We began with an antibody Fv set against a GIY-YIG domain-containing protein from Bacteroidota.

The target sequence, possibly one domain of that protein: MTGFFVYILISSRDSSFYIGQTNNLDDRLKRHNSGHEKYTRNKGPWNIFWYTKVPSRSEAMKLERKLKNVKSRARIIAFVEQNRSVGPAA

The starting design: VH: QVQLVQSGAEVKKPGSSVKVSCKTSGGTFTIIIINWVRQAPGQGPEWMGRVLISYGTTNYAQKFQGRITITADKSTSTAYMELSSLTSEDTAIYYCARPEGGFFFGGLGYWGQGTLVTVSS VL: QSVLTQPPSASGTPGQRVTISCSGSSSNIGLFGVNWYQHLPGTAPKLLMSSNNKRPSGVPARFSGSKSGTSASLAISGLRSEDEADYYCASADLSKLATVFGGGTKLTVL

Folding the sequences together gives this model.
């Protein structure tokens, strides 16, 4: 098990965000870009806009819910900017 | 430590193409994003494009659309930037760079040594 | 390309404080943080400041940054001769998925 991740994807087509969590980030990005995921099909290609490793699935679910409850793109971007100096997990 | 090592300097004739390589090593990131930035003499830096190495997804600056191709080889952690239809205006130092952390637009904390491309007849 | 605007030059004497401005728009600095780079001829650029005011490891505390609205500023206090360099600001454009740079400021230490 490589860990627990929360991520934000950005669409190359319309710059929309998709927020998710996973235990395998590379596999999940591949799935989103295959065109078979419900909420992300027809908006590929997708890029990783931001991601972070968290200590547990519970923490991943909490952070995912927090980000999904943010009303505006500007506030999501502000959150991500505050976390730019936190490097990826070692 | 994160390192980026670029291919050597090149002298090119107008109308030809150049392909610069950037091999990255070190760090613990699962996702590697390579940006290409050039700087011509007496001018500011110019962002050219980026690639997500493990997936090959690219974004190009509008100025270079149609002339630039960025590719990646996941097995060697190497990105390539190819620029075609060269003119003297393309004489510059070409850099590859990686952002710090897991943010797509993060500050570019790691830079290659640069590749001088000179376009002259 | 008119993206971020910086004064082309700045100067100061050793020990003084110098500021370098960076002006953008609501689509870049108004939405994203500003990064600053120090560039010495013959070397690769060095990330000097990220997210407006965060210093990477190894950057002296005499470097500081701020942002207000669509403008940002880099300040260098206690100016030293080794601070003579080119300084570039950068931000992002979400709709183009692009990184954008300023034209640069050549800092001379007198």
């Amino acid at each position: 098990m490589t860990g627990f991740f929360v991520y934000i994807l950005i669409s190359s087509r319309d710059s929309s965000f998709y927020i998710g969590q996973t235990n395998n980030l590379d596999d999940r990005l591949k799935r989103h870009n295959s065109g078979h995921e419900k909420y992300t099909r027809n908006k590929g290609p997708w890029n990783i806009f931001w991601y972070t490793k968290v200590p547990s699935r519970s923490e991943a679910m909490k952070l995912e819910r927090k980000l999904k409850n943010v009303k505006s793109r500007a506030r999501i971007i502000a959150f991500v900017e505050q976390n730019r100096s936190v490097g990826p997990a070692a | 430590q994160v390192q980026l090592v670029q291919s050597g300097a090149e002298v090119k004739k107008p109308g030809s193409s150049v392909k610069v390589s950037c091999k990255t090593s070190g760090g613990t990131f699962t996702i590697i994003i390579i940006n290409w930035v050039r700087q011509a003499p007496g001018q500011g830096p110019e962002w050219m494009g980026r690639v997500l190495i493990s997936y090959g997804t690219t974004n190009y600056a509008q100025k270079f659309q149609g002339r630039i191709t960025i590719t990646a080889d996941k097995s060697t952690s190497t990105a390539y930037m190819e620029l075609s239809s060269l003119t003297s205006e393309d004489t510059a130092i070409y850099y590859c760079a990686r952002p710090e952390g897991g943010f797509f637009f993060g500050g570019l904390g790691y830079w290659g040594q640069g590749t001088l491309v000179t376009v002259s007849s | 390309q008119s993206v971020l605007t910086q004064p082309p030059s700045a100067s100061g004497t050793p020990g003084q404080r110098v500021t370098i401005s960076c002006s953008g728009s609501s689509s870049n600095i108004g939405l994203f943080g500003v990064n600053w780079y120090q560039h010495l001829p013959g070397t690769a650029p060095k990330l000097l400041m990220s997210s407006n005011n965060k210093r990477p490891s190894g950057v002296p505390a005499r470097f500081s940054g701020s942002k207000s609205g669509t403008s940002a500023s880099l300040a260098i206090s206690g100016l030293r001769s080794e601070d003579e360099a080119d300084y570039y600001c950068a931000s992002a454009d979400l709709s183009k998925l692009a990184t954008v740079f300023g034209g640069g400021t050549k800092l001379t230490v007198l």

All structures and binding effects here came from a model's predictions, and none was measured in a laboratory. Antibody residues are marked HC or LC for heavy or light chain, and all others belong to the target. Numbering runs sequentially along each chain, without an antibody scheme.

At the centre, CDR-H3 lay along a target strand, with HC G102 and HC F104 making backbone hydrogen bonds to Y51 and F49. HC F103 reached toward V80 and E81 on a neighbouring helix, which LC L31, LC F32 and LC S51 also touched. On the flanks, CDR-L3 met I10 and S15, while HC Y55 leaned on K30 and N33. Each candidate was made from the best design so far, which we call the template.

## Candidate 1: HC F103Y/F104L

Two CDR-H3 phenylalanines changed together. HC F103 had rested against F49, W50, V80 and E81, and HC F104 against N47, I48 and F49. Predicted affinity increased, and both mutations entered the template. The tyrosine kept the ring's contacts and added a hydrogen bond to E81. The leucine touched only F49 but preserved the backbone pairing. Either the new hydroxyl or the smaller neighbour could have helped.

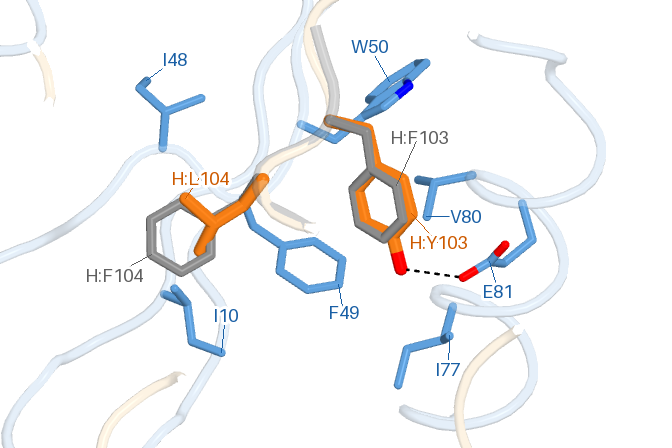
HC F103Y/F104L, with old side chains in gray, new ones in orange, and target residues including F49, W50 and E81 in blue. These views use one predicted model apiece and draw its polar contacts as dashes; a bond that most other predictions lack is treated as absent in the text.

## Candidate 2: HC Y103R

Next, arginine replaced the tyrosine that spanned F49, W50, V80 and E81. This was predicted to weaken binding, so tyrosine stayed. Arginine formed a salt bridge with E81 but lost F49 and V80, and the backbone bond from HC G102 to Y51 disappeared. A complementary charge apparently could not make up for a ring in this largely hydrophobic spot.

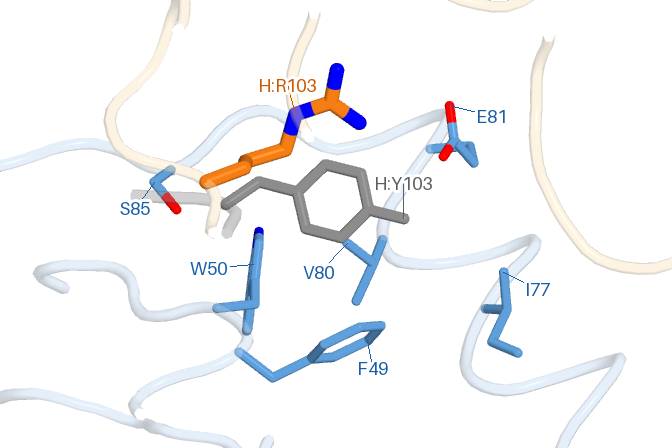
HC Y103R among target F49, W50, V80 and E81.

## Candidate 3: HC G102A/LC S51K

HC G102 had paired with the backbone of Y51, while LC S51 hydrogen-bonded to both the side chain and backbone of E81. The candidate came out behind in the prediction and was dropped. Alanine kept the pairing and added contact with Y51, but lysine only grazed E81 and N83. Losing the serine's short-range bonds was the likelier cause, although neither mutation was tested alone.

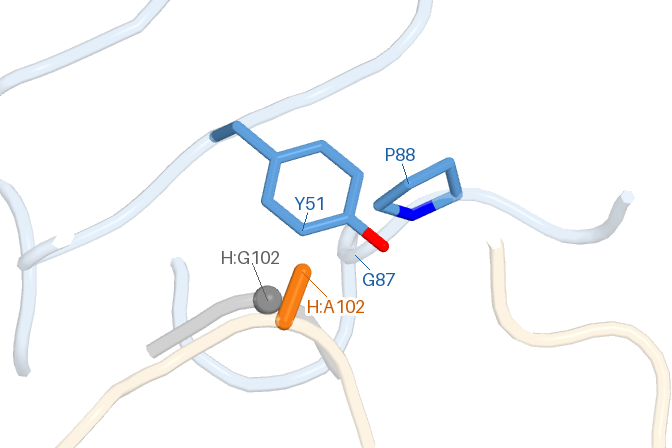
HC G102A beside target Y51, G87 and P88.

## Candidate 4: HC F29N

In CDR-H1, asparagine replaced a phenylalanine that only brushed Y51. Predicted affinity was essentially unchanged, and the template stood. Asparagine made equally little contact, which suggested that this position contributed little in the pose at that stage.

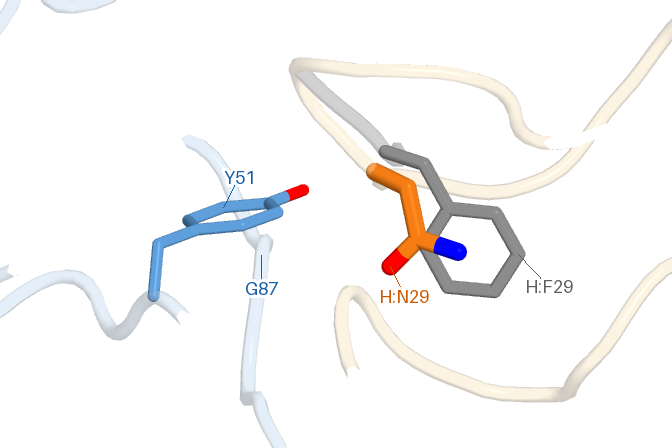
HC F29N near target Y51 and G87.

## Candidate 5: HC Y55S/Y103F

HC Y55 in CDR-H2 had lain against L29, and HC Y103 had offered its hydroxyl to E81. The model rated the candidate about level with the template, and neither mutation was kept. Serine hardly reached L29, while phenylalanine retained the ring's packing without the hydrogen bond. That hinted that the ring mattered more than the hydroxyl at HC 103.

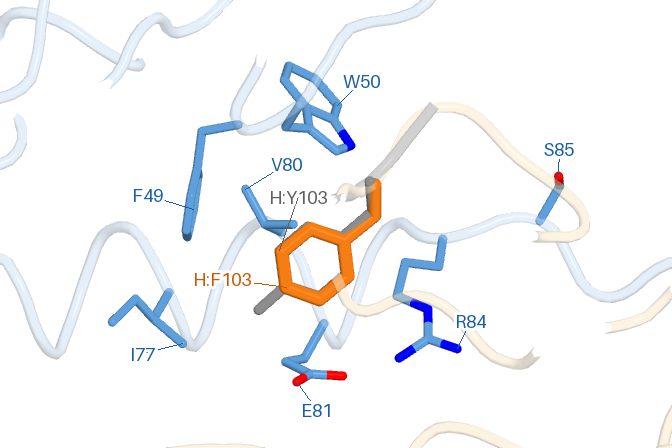
HC Y103F against target F49, W50, V80 and E81.

## Candidate 6: LC S51T

Here a methyl group was added to the CDR-L2 serine that hydrogen-bonded to E81. Predicted binding held steady, and serine remained. Threonine still touched E81 but made neither hydrogen bond. Those bonds therefore seemed dispensable, so if lysine had caused the earlier setback, its length or charge was a better explanation.

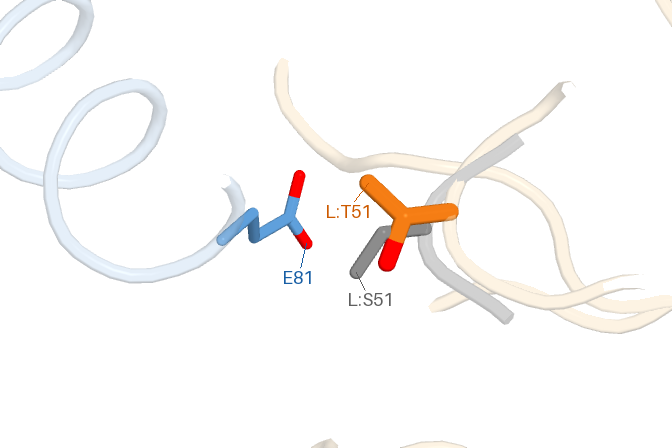
LC S51T next to target E81.

## Candidate 7: HC G102T

Back in CDR-H3, threonine replaced the glycine that held Y51 through its backbone alone. This candidate was predicted to bind better and became the template. Threonine kept that bond, added another to the Y51 backbone, paired with the backbone of S85, and nestled against both residues. LC S50 and LC S51 also gained hydrogen bonds to R84. This single mutation probably helped by tying the target's strand to its C-terminal loop.

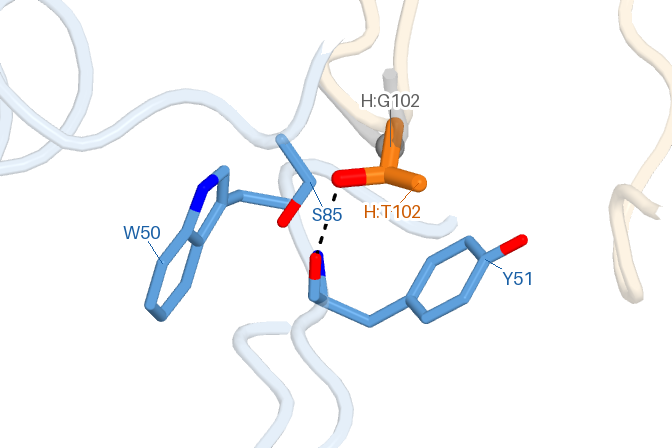
HC G102T with target W50, Y51 and S85.

## Candidate 8: LC L94Q/L97V

In CDR-L3, LC L94 had rested on S15 and R73, and LC L97 on I10 and N47. Predicted affinity decreased sharply, so both leucines stayed. Glutamine traded packing for hydrogen bonds to S15 and R73, and the shorter valine lost N47. Farther away, HC Y103 lost W50 and the light chain's hold on E81 loosened. The leucines may have helped seat the whole interface, though their roles were not separated.

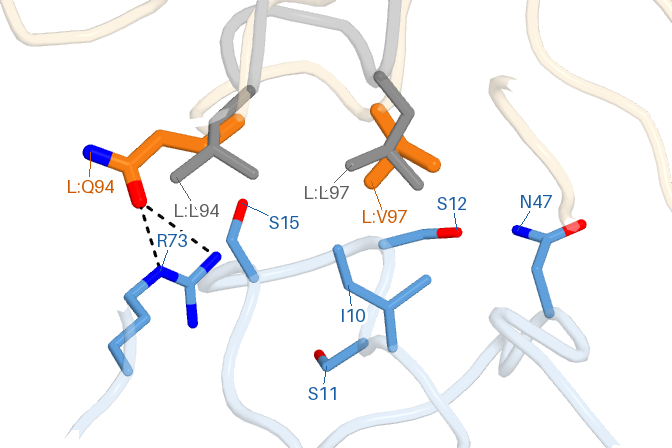
LC L94Q/L97V near target I10, S15, N47 and R73.

## Candidate 9: HC F29Y/T57S

By now HC F29 lay against G87 and P88 in the target's tail, while HC T57 in CDR-H2 skimmed N33, W46 and N47. The candidate was less likely to bind, by the model, and was set aside. Tyrosine only brushed Y51 and V86, and serine remained peripheral. Lost packing on the tail was a plausible cause, but the second mutation could have contributed.

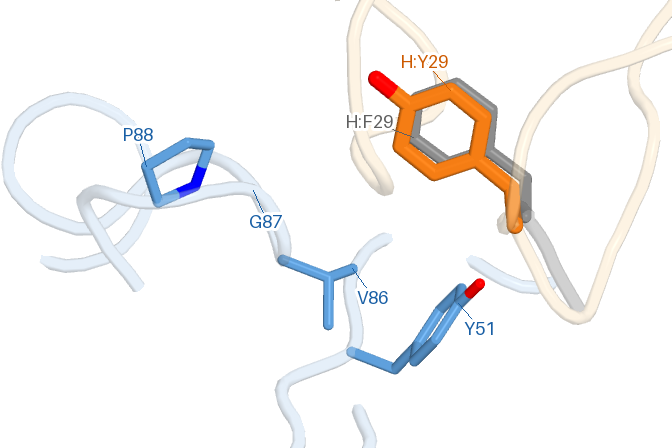
HC F29Y with target Y51, V86, G87 and P88.

## Candidate 10: HC L104P/LC L94I

HC L104 had held F49 through both packing and a backbone bond, and LC L94 had touched S15 and R73. This pair came out far behind in the prediction and was discarded. Isoleucine stayed in contact with both its partners. Proline still touched F49, but the backbone bond vanished, as did those from HC T30, HC I31 and HC T102 to Y51. Proline has no amide hydrogen to donate, so it probably disrupted pairing along the strand.

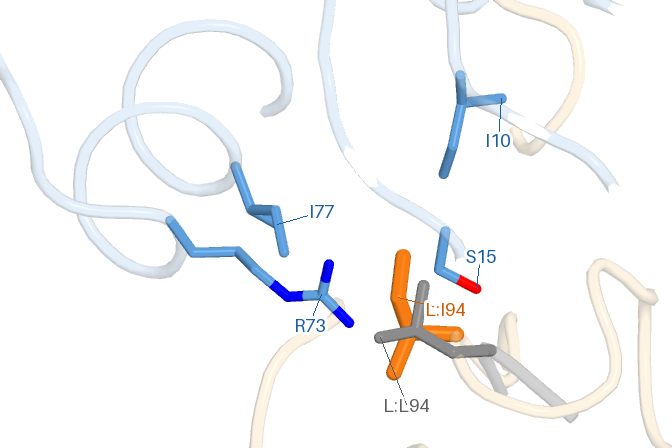
LC L94I among target I10, S15, R73 and I77.

## Candidate 11: HC T30S

This CDR-H1 threonine had touched L25 and Y51, with a backbone hydrogen bond to the latter. Removing its methyl group left predicted affinity about where it was, and the template was retained. Serine touched M1 instead, while HC T102 gained a hydrogen bond to S85. The gains and losses may have balanced.

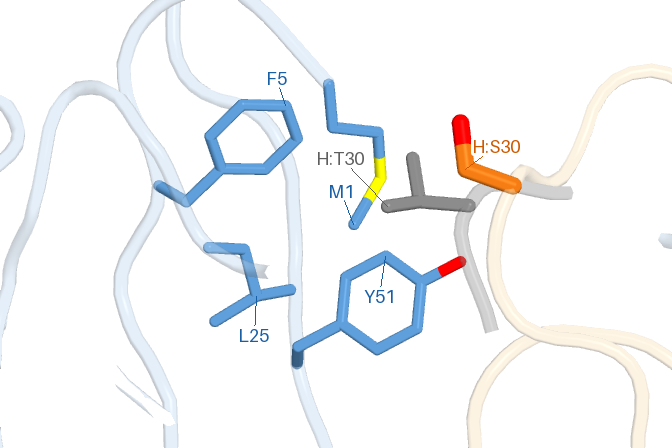
HC T30S near target M1, F5, L25 and Y51.

## Candidate 12: HC I31L/LC L31I

Two side chains were exchanged for their isomers. HC I31 had fitted against L25, I48 and Y51, and LC L31 against A74 and I77. The result was predicted to bind worse and was not kept. The new HC leucine lost I48 and the backbone bond to Y51, and the LC isoleucine lost A74. The salt bridge from HC E100 to R84 also went. With size and hydrophobicity much the same, branching seemed to matter at one or both sites.

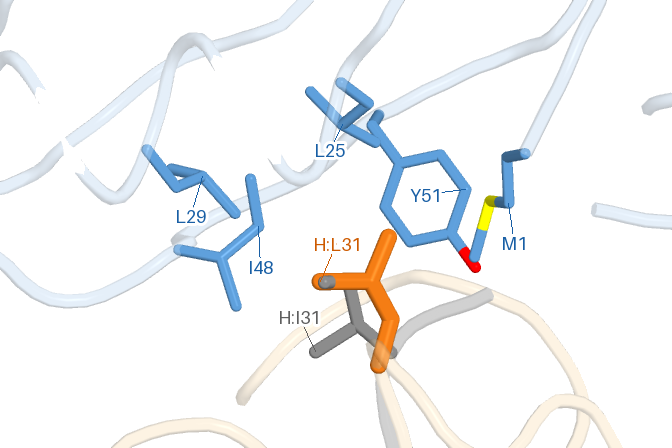
HC I31L among target L25, L29, I48 and Y51.

## Candidate 13: HC L52I/Y103F

HC L52 in CDR-H2 had scarcely reached N47 and I48, while HC Y103 still sat against F49, W50 and V80 and bonded to E81. The prediction showed no clear difference, so neither mutation was carried forward. Isoleucine stayed at the margin, and phenylalanine kept the packing and added R84. Once again, the hydroxyl looked optional.

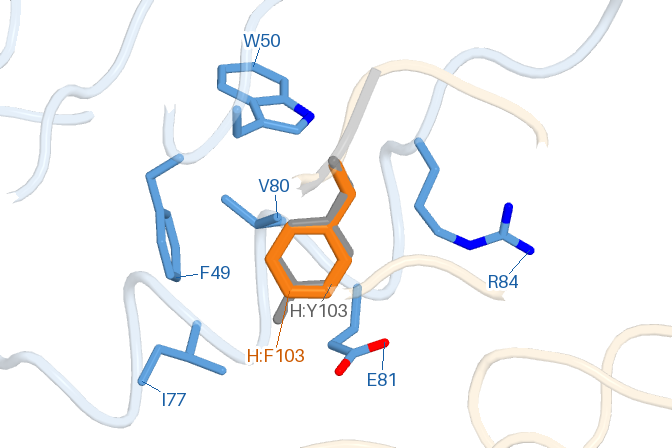
HC Y103F with target F49, W50, E81 and R84.

## Candidate 14: HC F29L/Y55D

HC F29 had covered G87 and P88, and HC Y55 had lain along D26, L29 and K30, hydrogen-bonding to D26. The candidate was predicted to bind about as well as the template, which stayed in place. Leucine retained P88, whereas aspartate made only glancing contact with L29 and N33. Keeping some hold on the tail may have sufficed, and the tyrosine again appeared replaceable.

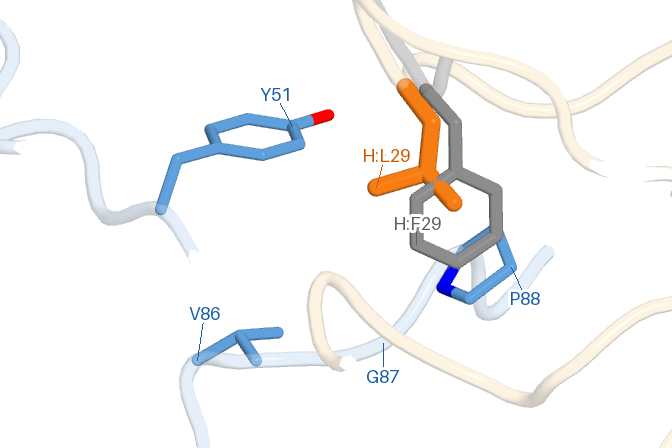
HC F29L beside target V86, G87 and P88.

## Candidate 15: HC Y55F/L104P

These mutations altered the tyrosine bonded to D26 and the leucine paired with the backbone of F49. Together they were predicted to weaken binding greatly, and both were dropped. Phenylalanine touched D26 and I48. With proline present, the same backbone bonds to F49 and Y51 disappeared as before. Two large losses with different companion mutations pointed toward proline as the cause.

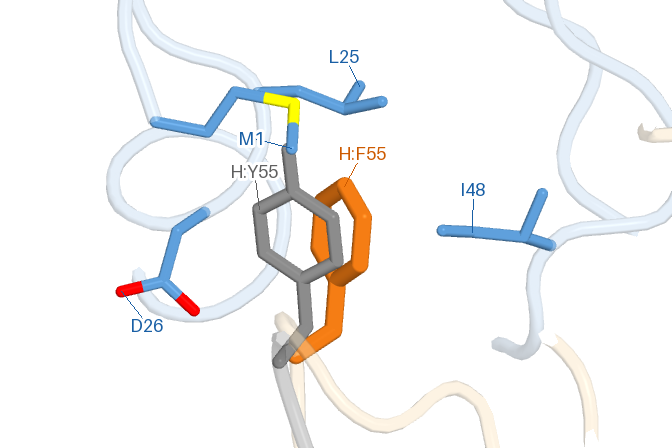
HC Y55F near target L25, D26 and I48, with the old binder laid onto the new pose.

## Candidate 16: HC T102R/LC F32D

HC T102 had bridged Y51 and S85, and LC F32 in CDR-L1 had covered F49 and I77. Predicted affinity decreased, leaving the template as it was. Arginine found R84, V86 and P88 but gave up the backbone pairing with Y51. Aspartate lost the ring's contacts and sat near the similarly charged E81. Broken pairing, lost hydrophobic cover and repulsion could each have played a part.

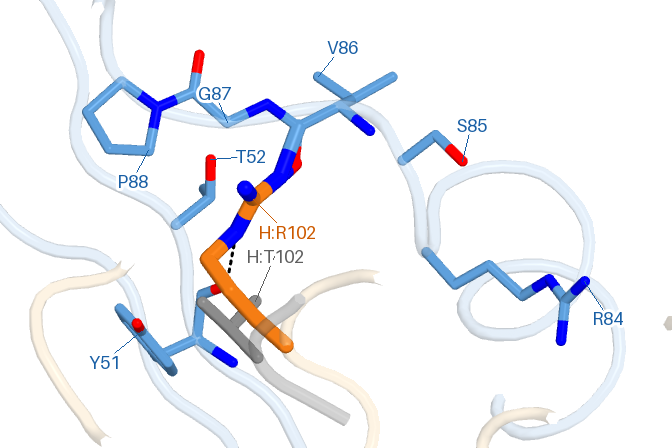
HC T102R with target Y51, R84, V86 and P88.

## Candidate 17: HC G101I/LC F32W

Both residues grew larger here. HC G101 had only skirted S85 and V86, while LC F32 rested on F49 and I77. By the model, this candidate was far less likely to bind, and it was discarded. Isoleucine pressed against E81, tryptophan exchanged I77 for I10, and CDR-H1 lost backbone bonds to Y51. Extra bulk at either site may have shifted the antibody out of its seat.

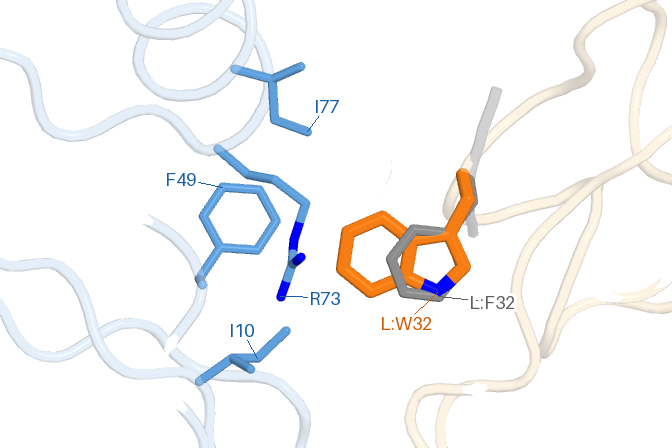
LC F32W near target I10, F49 and I77, with the old binder laid onto the new pose.

## Candidate 18: HC T30I/L52N

HC T30 had touched L25 and Y51 and bonded to Y51 through its backbone, while HC L52 sat at the fringe of N47 and I48. The candidate came out ahead in the prediction, and both mutations were kept. Isoleucine lay against F5 and Y51 without that hydrogen bond, and asparagine only grazed I48. Hydrophobic contact with the two aromatic rings was a reasonable explanation, but neither mutation was isolated.

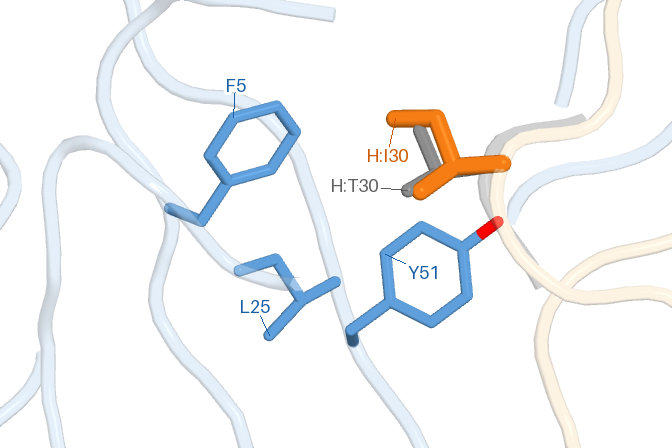
HC T30I beside target F5, L25 and Y51.

## The resulting design

Candidate 18 was the best overall. It carried HC T30I/L52N/G102T/F103Y/F104L with an unchanged light chain, and it was predicted to bind far better than the start, with a confidently modelled interface.

Its sequence: VH: QVQLVQSGAEVKKPGSSVKVSCKTSGGTFIIIIINWVRQAPGQGPEWMGRVNISYGTTNYAQKFQGRITITADKSTSTAYMELSSLTSEDTAIYYCARPEGTYLFGGLGYWGQGTLVTVSS VL: QSVLTQPPSASGTPGQRVTISCSGSSSNIGLFGVNWYQHLPGTAPKLLMSSNNKRPSGVPARFSGSKSGTSASLAISGLRSEDEADYYCASADLSKLATVFGGGTKLTVL

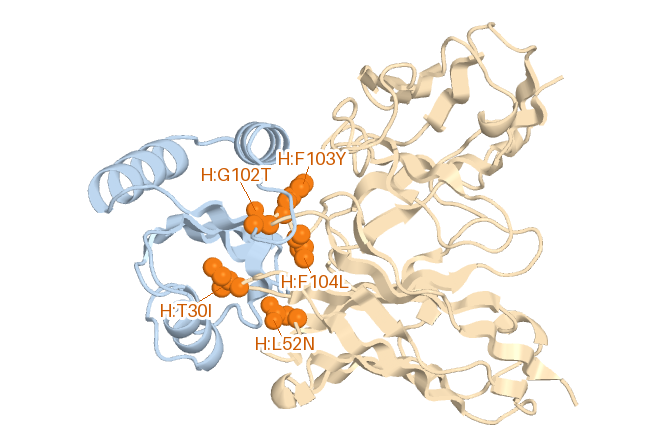
The whole final complex, with the target in pale blue, the binder in pale orange, and side chains that differ from the start as orange spheres.

So what did this target want? Above all, the predictions favored a CDR-H3 backbone paired with F49 and Y51. Threonine at HC 102 linked that strand to S85, an aromatic ring at HC 103 reached across F49, V80 and E81, and leucine at HC 104 preserved the pairing.

Around that core, they favored hydrophobic side chains of particular shapes, although the evidence came mostly from paired mutations: isoleucines at HC 30 and HC 31 beside Y51, LC L31 and LC F32 on I77, and leucines at LC 94 and LC 97. Phenylalanine or leucine at HC 29 kept contact with P88, serine or threonine suited LC 51, and HC 55 seemed tolerant.

The predictions argued against proline at HC 104, charged replacements in the core, and added bulk at HC 101 and LC 32 together. New hydrogen bonds or salt bridges did not rescue predicted binding in the candidates that gave up central packing or strand pairing.